Engineer: The target is a 5-formyltetrahydrofolate cyclo-ligase from Bacteroidota: MNTTDEKKKELRKTIRQLKQILTPEASETESKTVFNLVESLDEFKAAKCIMVYWAMKDELPTRKFIEKWFHKKQIILPSVDGNKLRLKEFKGTDTLHQGDLYAIPEPIGPDFETPETIDLIIVPGVAFDPNNNRMGRGKAYYDELLSHLKCFRIGVGFRCQLIDEVPTDVHDIKMNIVVAGEVKTGVIYDAH

The starting design is a 94-residue minibinder: QDDSDGDDDEEDDRNEKRIARQLQALVAEILEEEGLDDRVRFAIRFDYVDKNDDGSKTFFFNVDVLVNNEIIGYMNFEFNSDGEILESIIDLPQ

Computed backbone of the complex, before any changes:
């Protein structure tokens, strides 16, 4: 029987290979489909403050979604700071900067210091399953952040990232819903 | 019981950081050789490290190549613990 780590290794390899087949056009089409579904949710329509990641090439694109909504909703971007996430408000693509040449772009300005006001988080991952489990990258940034927040969590990804069963650890945080390509999972609500 | 897990994690972190610095120099060289504009930026993301059956490790990195925060290219690299390239994908405009 494979260990959880061995299952995660095989899954990372499989997902990486499946994502390499995606053309830029297919990637953008899946993003449009995912965010059309996200935007149809009552939780999204009601949300005033949304955290969403600034996508790199191998992630479900988010940049058009961010540009569409930052004038109408407060958009918070995460940035990696050592072993944790820092939060900053997005005020436009022309306000992103890189501290060093190779750094991931982040908003200019002070840290966002009221994370309890976040209504909804768009969460990336390596893989998701129909039970709303999420497998993140190796450095558990989102699991740590989410363990301290009570907001509606939407896992997003390409269709190939929705698999039958994600290997999970005790401290993994479930999504309230997963939207992967054209597929939307059942909603799980937090207990009171 | 694996009594070396803590030491492996710290060594992996050191190797990751060393390889990341090596990679930033390599990417800068690749972009210069391709004649790309000095407004070009890049973002490096470490993904994870996998332990292979023989005990060796593979470190995975992704690179976005940016102009005005727009992705114009992409690279993917796999390294061993010594920082030698095992595999690479380079997808740049031209």

Where do they meet?

Analyst: The binder's first strand runs along target loops bearing hydrophobic M56, L101, Y102 and I104, acidic D58 and E59, and basic R137 and K139. Its far end reaches the target's helical K9, R12 and R16. All structures and outcomes here come from comparing computed models, not from measurements.

Engineer: The first round swaps R to H at position 45. Is that a gain or a loss for binding?

Analyst: A predicted loss. Binder R45, on the first strand, forms salt bridges with target D58 and E59 and lies against M56, I104 and R137. Shorter, mostly neutral histidine probably cannot replace those bridges, though the variant cannot be placed reliably.

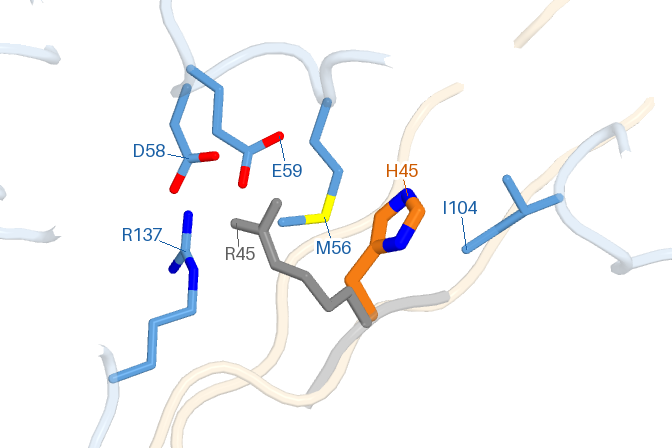
R to H at position 45, with the old side chain gray, the new orange, and target M56, D58, E59, I104 and R137 blue. Throughout, dashed lines are the polar contacts of just the one model drawn; only those that persist from model to model count as bonds in the text.

Engineer: Would E to Q at position 16 compromise the binder's hold?

Analyst: Unlikely; the predicted hold stays about the same. This helix residue trades a salt bridge with target K139 for a hydrogen bond, so its charge seems dispensable. The starting design remains the incumbent.

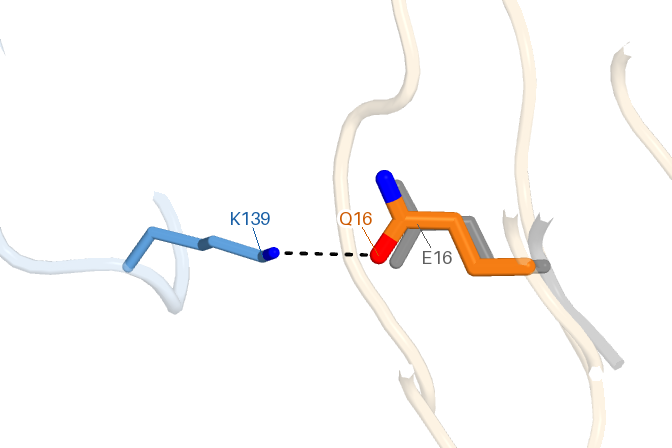
E to Q at position 16, beside target K139.

Engineer: How does binding shift, if at all, with F to Y at position 42?

Analyst: It hardly shifts in the model, so F stays. This first-strand residue keeps its backbone hydrogen bond to target Q98 but loses its contacts with L101 and Y102. Binder A20 now meets target L101, perhaps compensating.

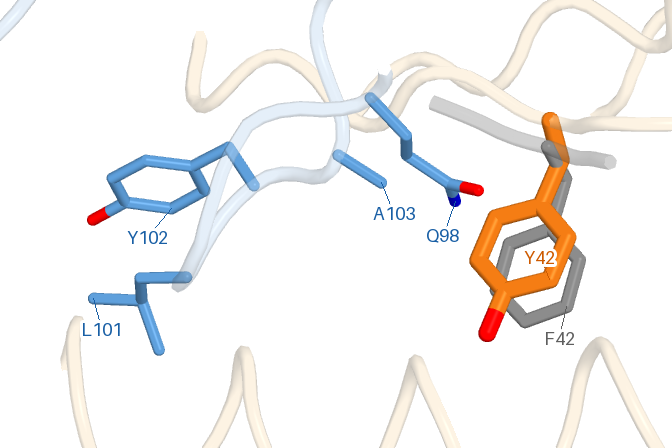
F to Y at position 42, with target Q98, L101 and Y102.

Engineer: Is I to M at position 44 a gain or a loss?

Analyst: A predicted gain, and the new incumbent. Both residues rest against target Y102 and pair with its backbone from the first strand. The additions come from the binder's helix: E16 hydrogen-bonds to target Y102, while binder A20 and Q24 engage target L101. Flexible, unbranched methionine may let the helix settle against that loop.

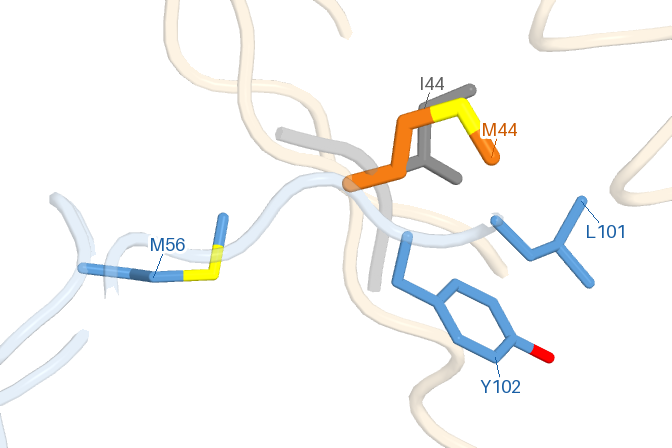
I to M at position 44, with target M56, L101 and Y102.

Engineer: Would V to Y at position 63 loosen the hold?

Analyst: Yes, the predicted hold weakens greatly. On the second strand, valine only grazes target M56, and tyrosine adds just a brush with L101. Binder N69 gains contacts, but the helix loses those it just acquired, suggesting that the bulky ring disturbs the fit.

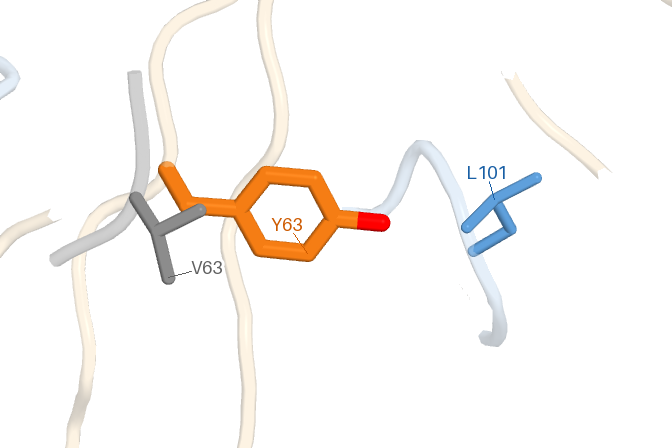
V to Y at position 63, near target L101.

Engineer: Which way does binding move with N to Y at position 69?

Analyst: Upward, by prediction, so Y69 joins M44 in the incumbent. This loop residue keeps its backbone hydrogen bond to target R63 and exchanges packing against T93 for L96 and P105. An aromatic ring plausibly suits those nonpolar side chains, although contacts around target Y102 also rearrange.

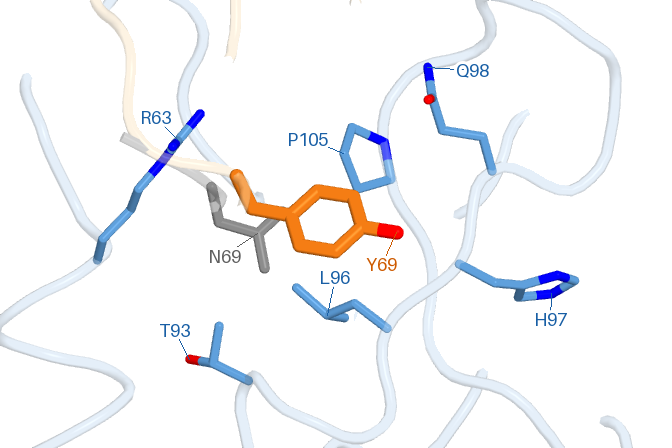
N to Y at position 69, with target R63, T93, L96 and P105.

Engineer: Does D to T at position 47 come out as a gain or a loss?

Analyst: A loss, as modelled. The first-strand aspartate sits near like-charged target D58, but lies against R137 and forms a salt bridge with it. Threonine scarcely reaches either, and binder R45 also loses its packing against target R137. That poorer fit may be the cost.

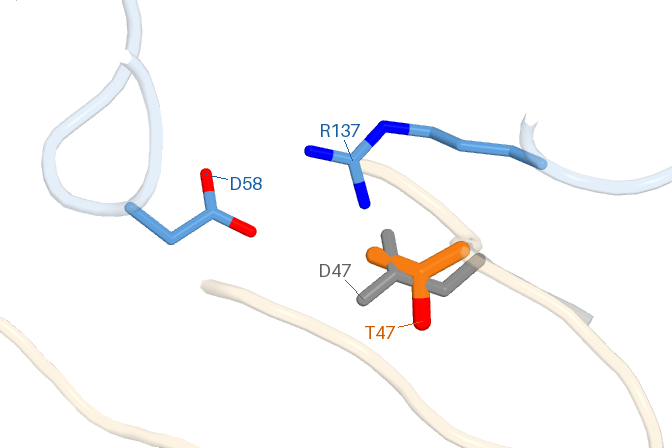
D to T at position 47, with target D58 and R137.

Engineer: Is R to N at position 45 likely to compromise the hold?

Analyst: Yes, severely, in the prediction. Asparagine still touches target M56 and I104, but loses R137 and both salt bridges to D58 and E59. Together with the histidine round, this suggests that the acidic pair wants a long, positive partner.

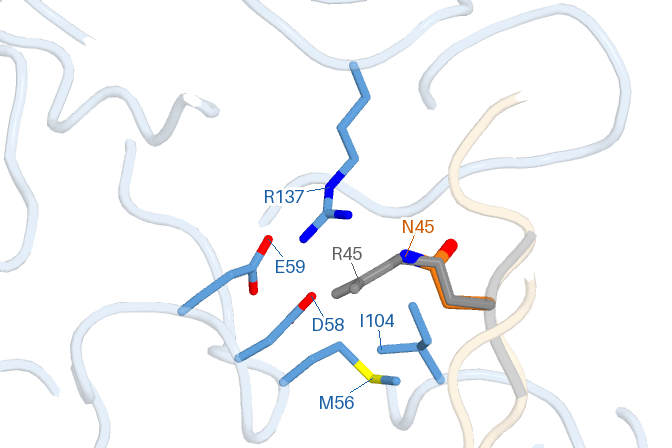
R to N at position 45, with target M56, D58, E59, I104 and R137.

Engineer: Does R to Q at position 41 shift binding?

Analyst: No real shift is predicted, so R stays. On the first strand, glutamine rests against target Q98, which the incumbent's arginine only skims. Contacts around target L101 and Y102 come and go, apparently balancing out.

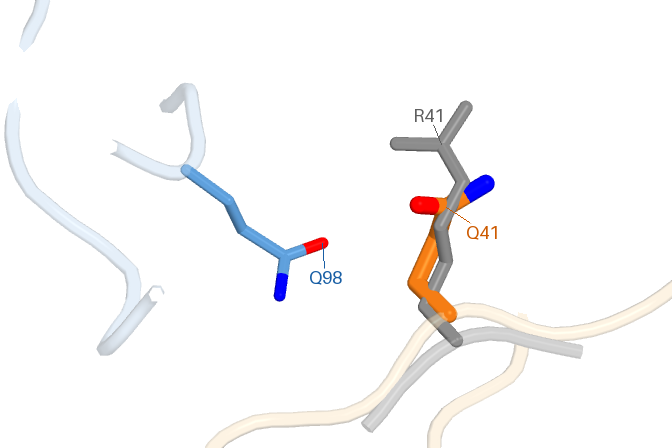
R to Q at position 41, beside target Q98.

Engineer: Gain or loss for V to T at position 40?

Analyst: Seemingly neither; a computed wash, and the swap is dropped. Neither loop residue has a lasting target contact. A backbone hydrogen bond appears between binder D47 and target G138, without evident benefit.

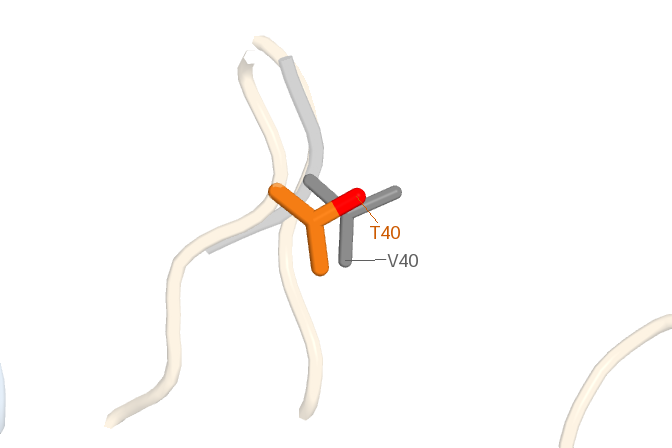
V to T at position 40, with no target residue near enough to draw.

Engineer: Would A to I at position 43 weaken the hold?

Analyst: Yes, it is expected to. The first-strand alanine sits against target I104. Isoleucine also reaches M56 and P105, but binder R45 loses its contact with target I104. The larger side chain may crowd a spot that a methyl group already fits.

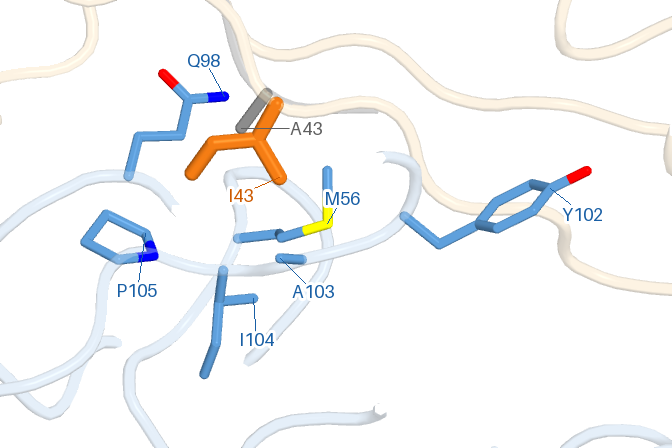
A to I at position 43, with target M56, I104 and P105.

Engineer: How does binding respond to N to D at position 52?

Analyst: It stays level in the model, so N remains. At this end of the first strand, a hydrogen bond to target K9 becomes a salt bridge, and binder D47 pairs with the backbone of target G138. The lysine seems content with either polar partner.

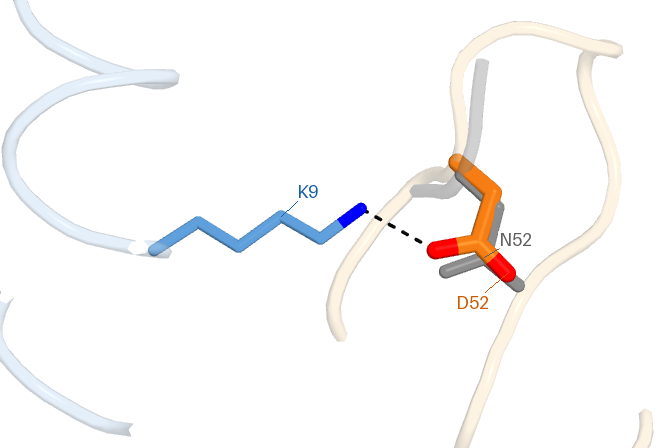
N to D at position 52, beside target K9.

Engineer: Would you call A to D at position 43 a gain or a loss?

Analyst: A large predicted loss. Aspartate touches target P105 instead of I104, binder R45 loses its packing against target R137, and contacts around target Y102 reshuffle. A charge in this nonpolar patch is probably costly, and both replacements for alanine point to limited room.

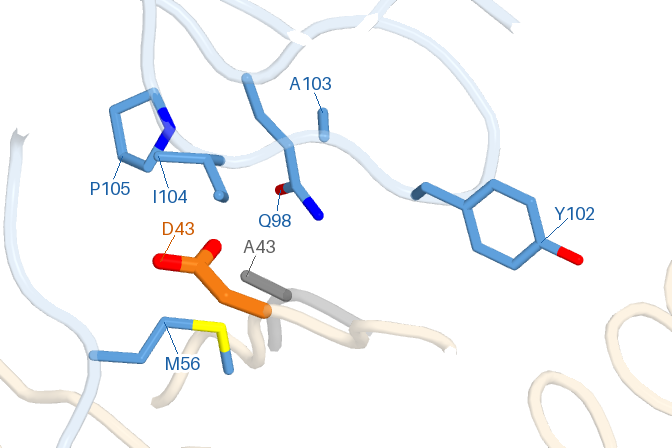
A to D at position 43, with target Y102, I104 and P105.

Engineer: Would D to R at position 64 compromise the hold?

Analyst: Yes, the computed hold falls sharply. On the second strand, aspartate nestles against target M56 and K57 and hydrogen-bonds to the K57 backbone. The arginine variant has no dependable placement, so I can only infer that a long, positive side chain fits badly beside that lysine.

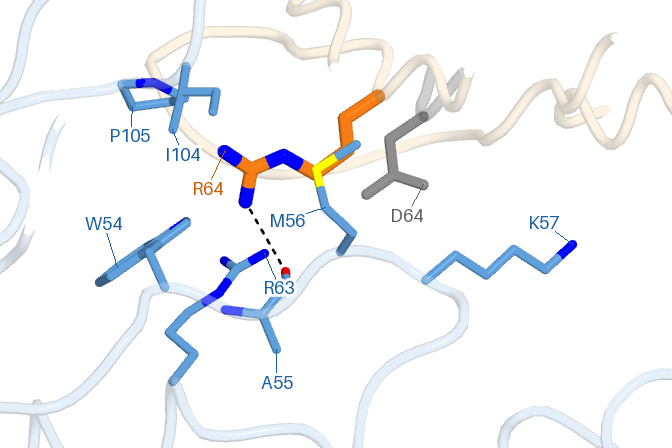
D to R at position 64, with target M56, K57 and R63.

Engineer: What shift, if any, comes with D to L at position 3?

Analyst: Essentially none is predicted, and the incumbent stands. This loop position makes no steady target contact either way, although binder R45 slips off target I104.

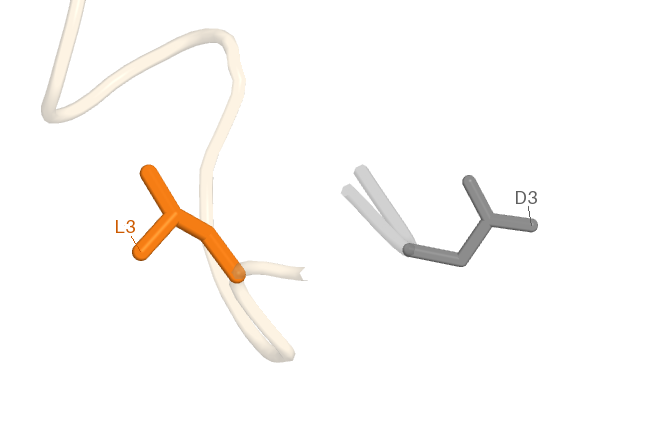
D to L at position 3, with the old binder overlaid on the new pose and no target residue close enough to draw.

Engineer: And D to M at position 53, a gain or a loss?

Analyst: A wash in the model, so D stays. This loop residue trades a glancing touch on target K9 for one on E6, probably too peripheral to matter. The bond between binder D47 and target G138 reappears, again without benefit.

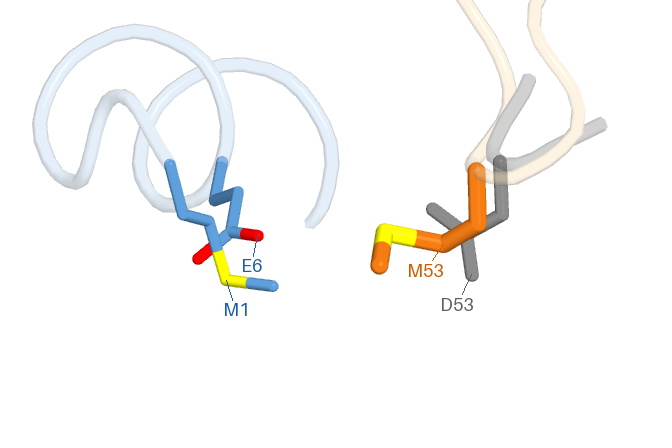
D to M at position 53, with target M1 and E6.

Engineer: Would D to N at position 47 loosen the hold?

Analyst: Unlikely; the predicted hold tightens, making this the incumbent. Asparagine gives up the salt bridge with target R137 but still lies against it, and no longer puts a negative charge beside D58. Binder R45 loses contact with target I104. Threonine also removes the charge yet fares worse, so the benefit probably requires easing repulsion while preserving the packing.

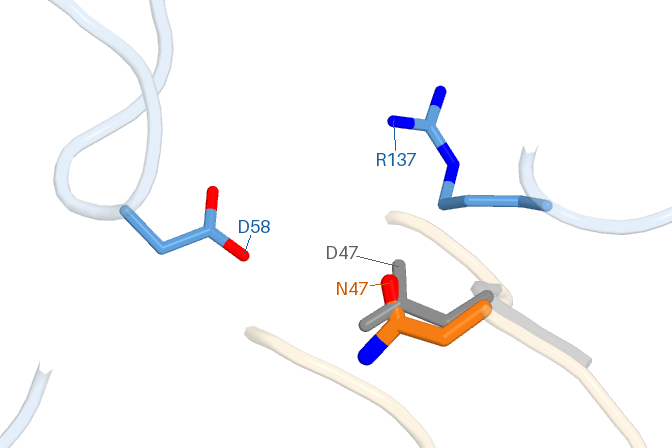
D to N at position 47, with target D58 and R137.

Engineer: Which design is best overall?

Analyst: The one carrying M44, Y69 and N47. It has a confidently modelled interface and is predicted to bind far better than the start: QDDSDGDDDEEDDRNEKRIARQLQALVAEILEEEGLDDRVRFAMRFNYVDKNDDGSKTFFFNVDVLVNYEIIGYMNFEFNSDGEILESIIDLPQ

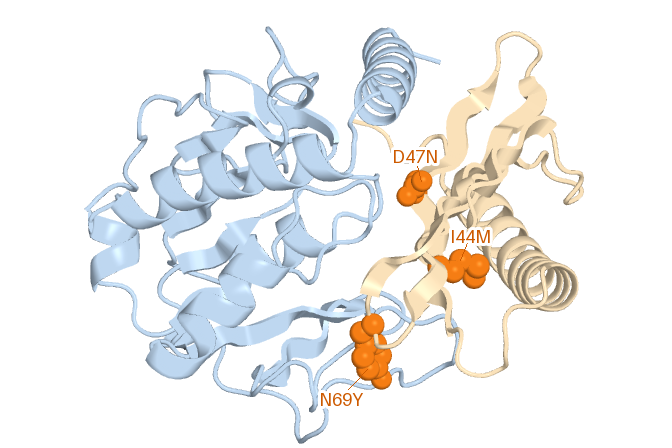
The final complex, with the target pale blue, the binder pale orange and the changed side chains as orange spheres.

Engineer: What does this target want from a binder?

Analyst: The predictions favor a first strand with hydrophobic side chains at 42 and 44 against target Y102, methionine doing better than isoleucine at 44, and a small alanine at 43 against target I104. They favor long, positive R45 for target D58 and E59, and a neutral amide at 47 against target R137. Beyond that strand, binder D64 suits the target's K57 backbone, and aromatic Y69 suits target L96 and P105. Binder Y48 and D50 meet the target's basic helical residues, though no swap tests them.

The models disfavor bulk or negative charge at binder position 43, shorter neutral residues at 45, threonine at 47, tyrosine at 63 and arginine at 64. The swaps at 3, 16, 40, 41, 42, 52 and 53 make little predicted difference.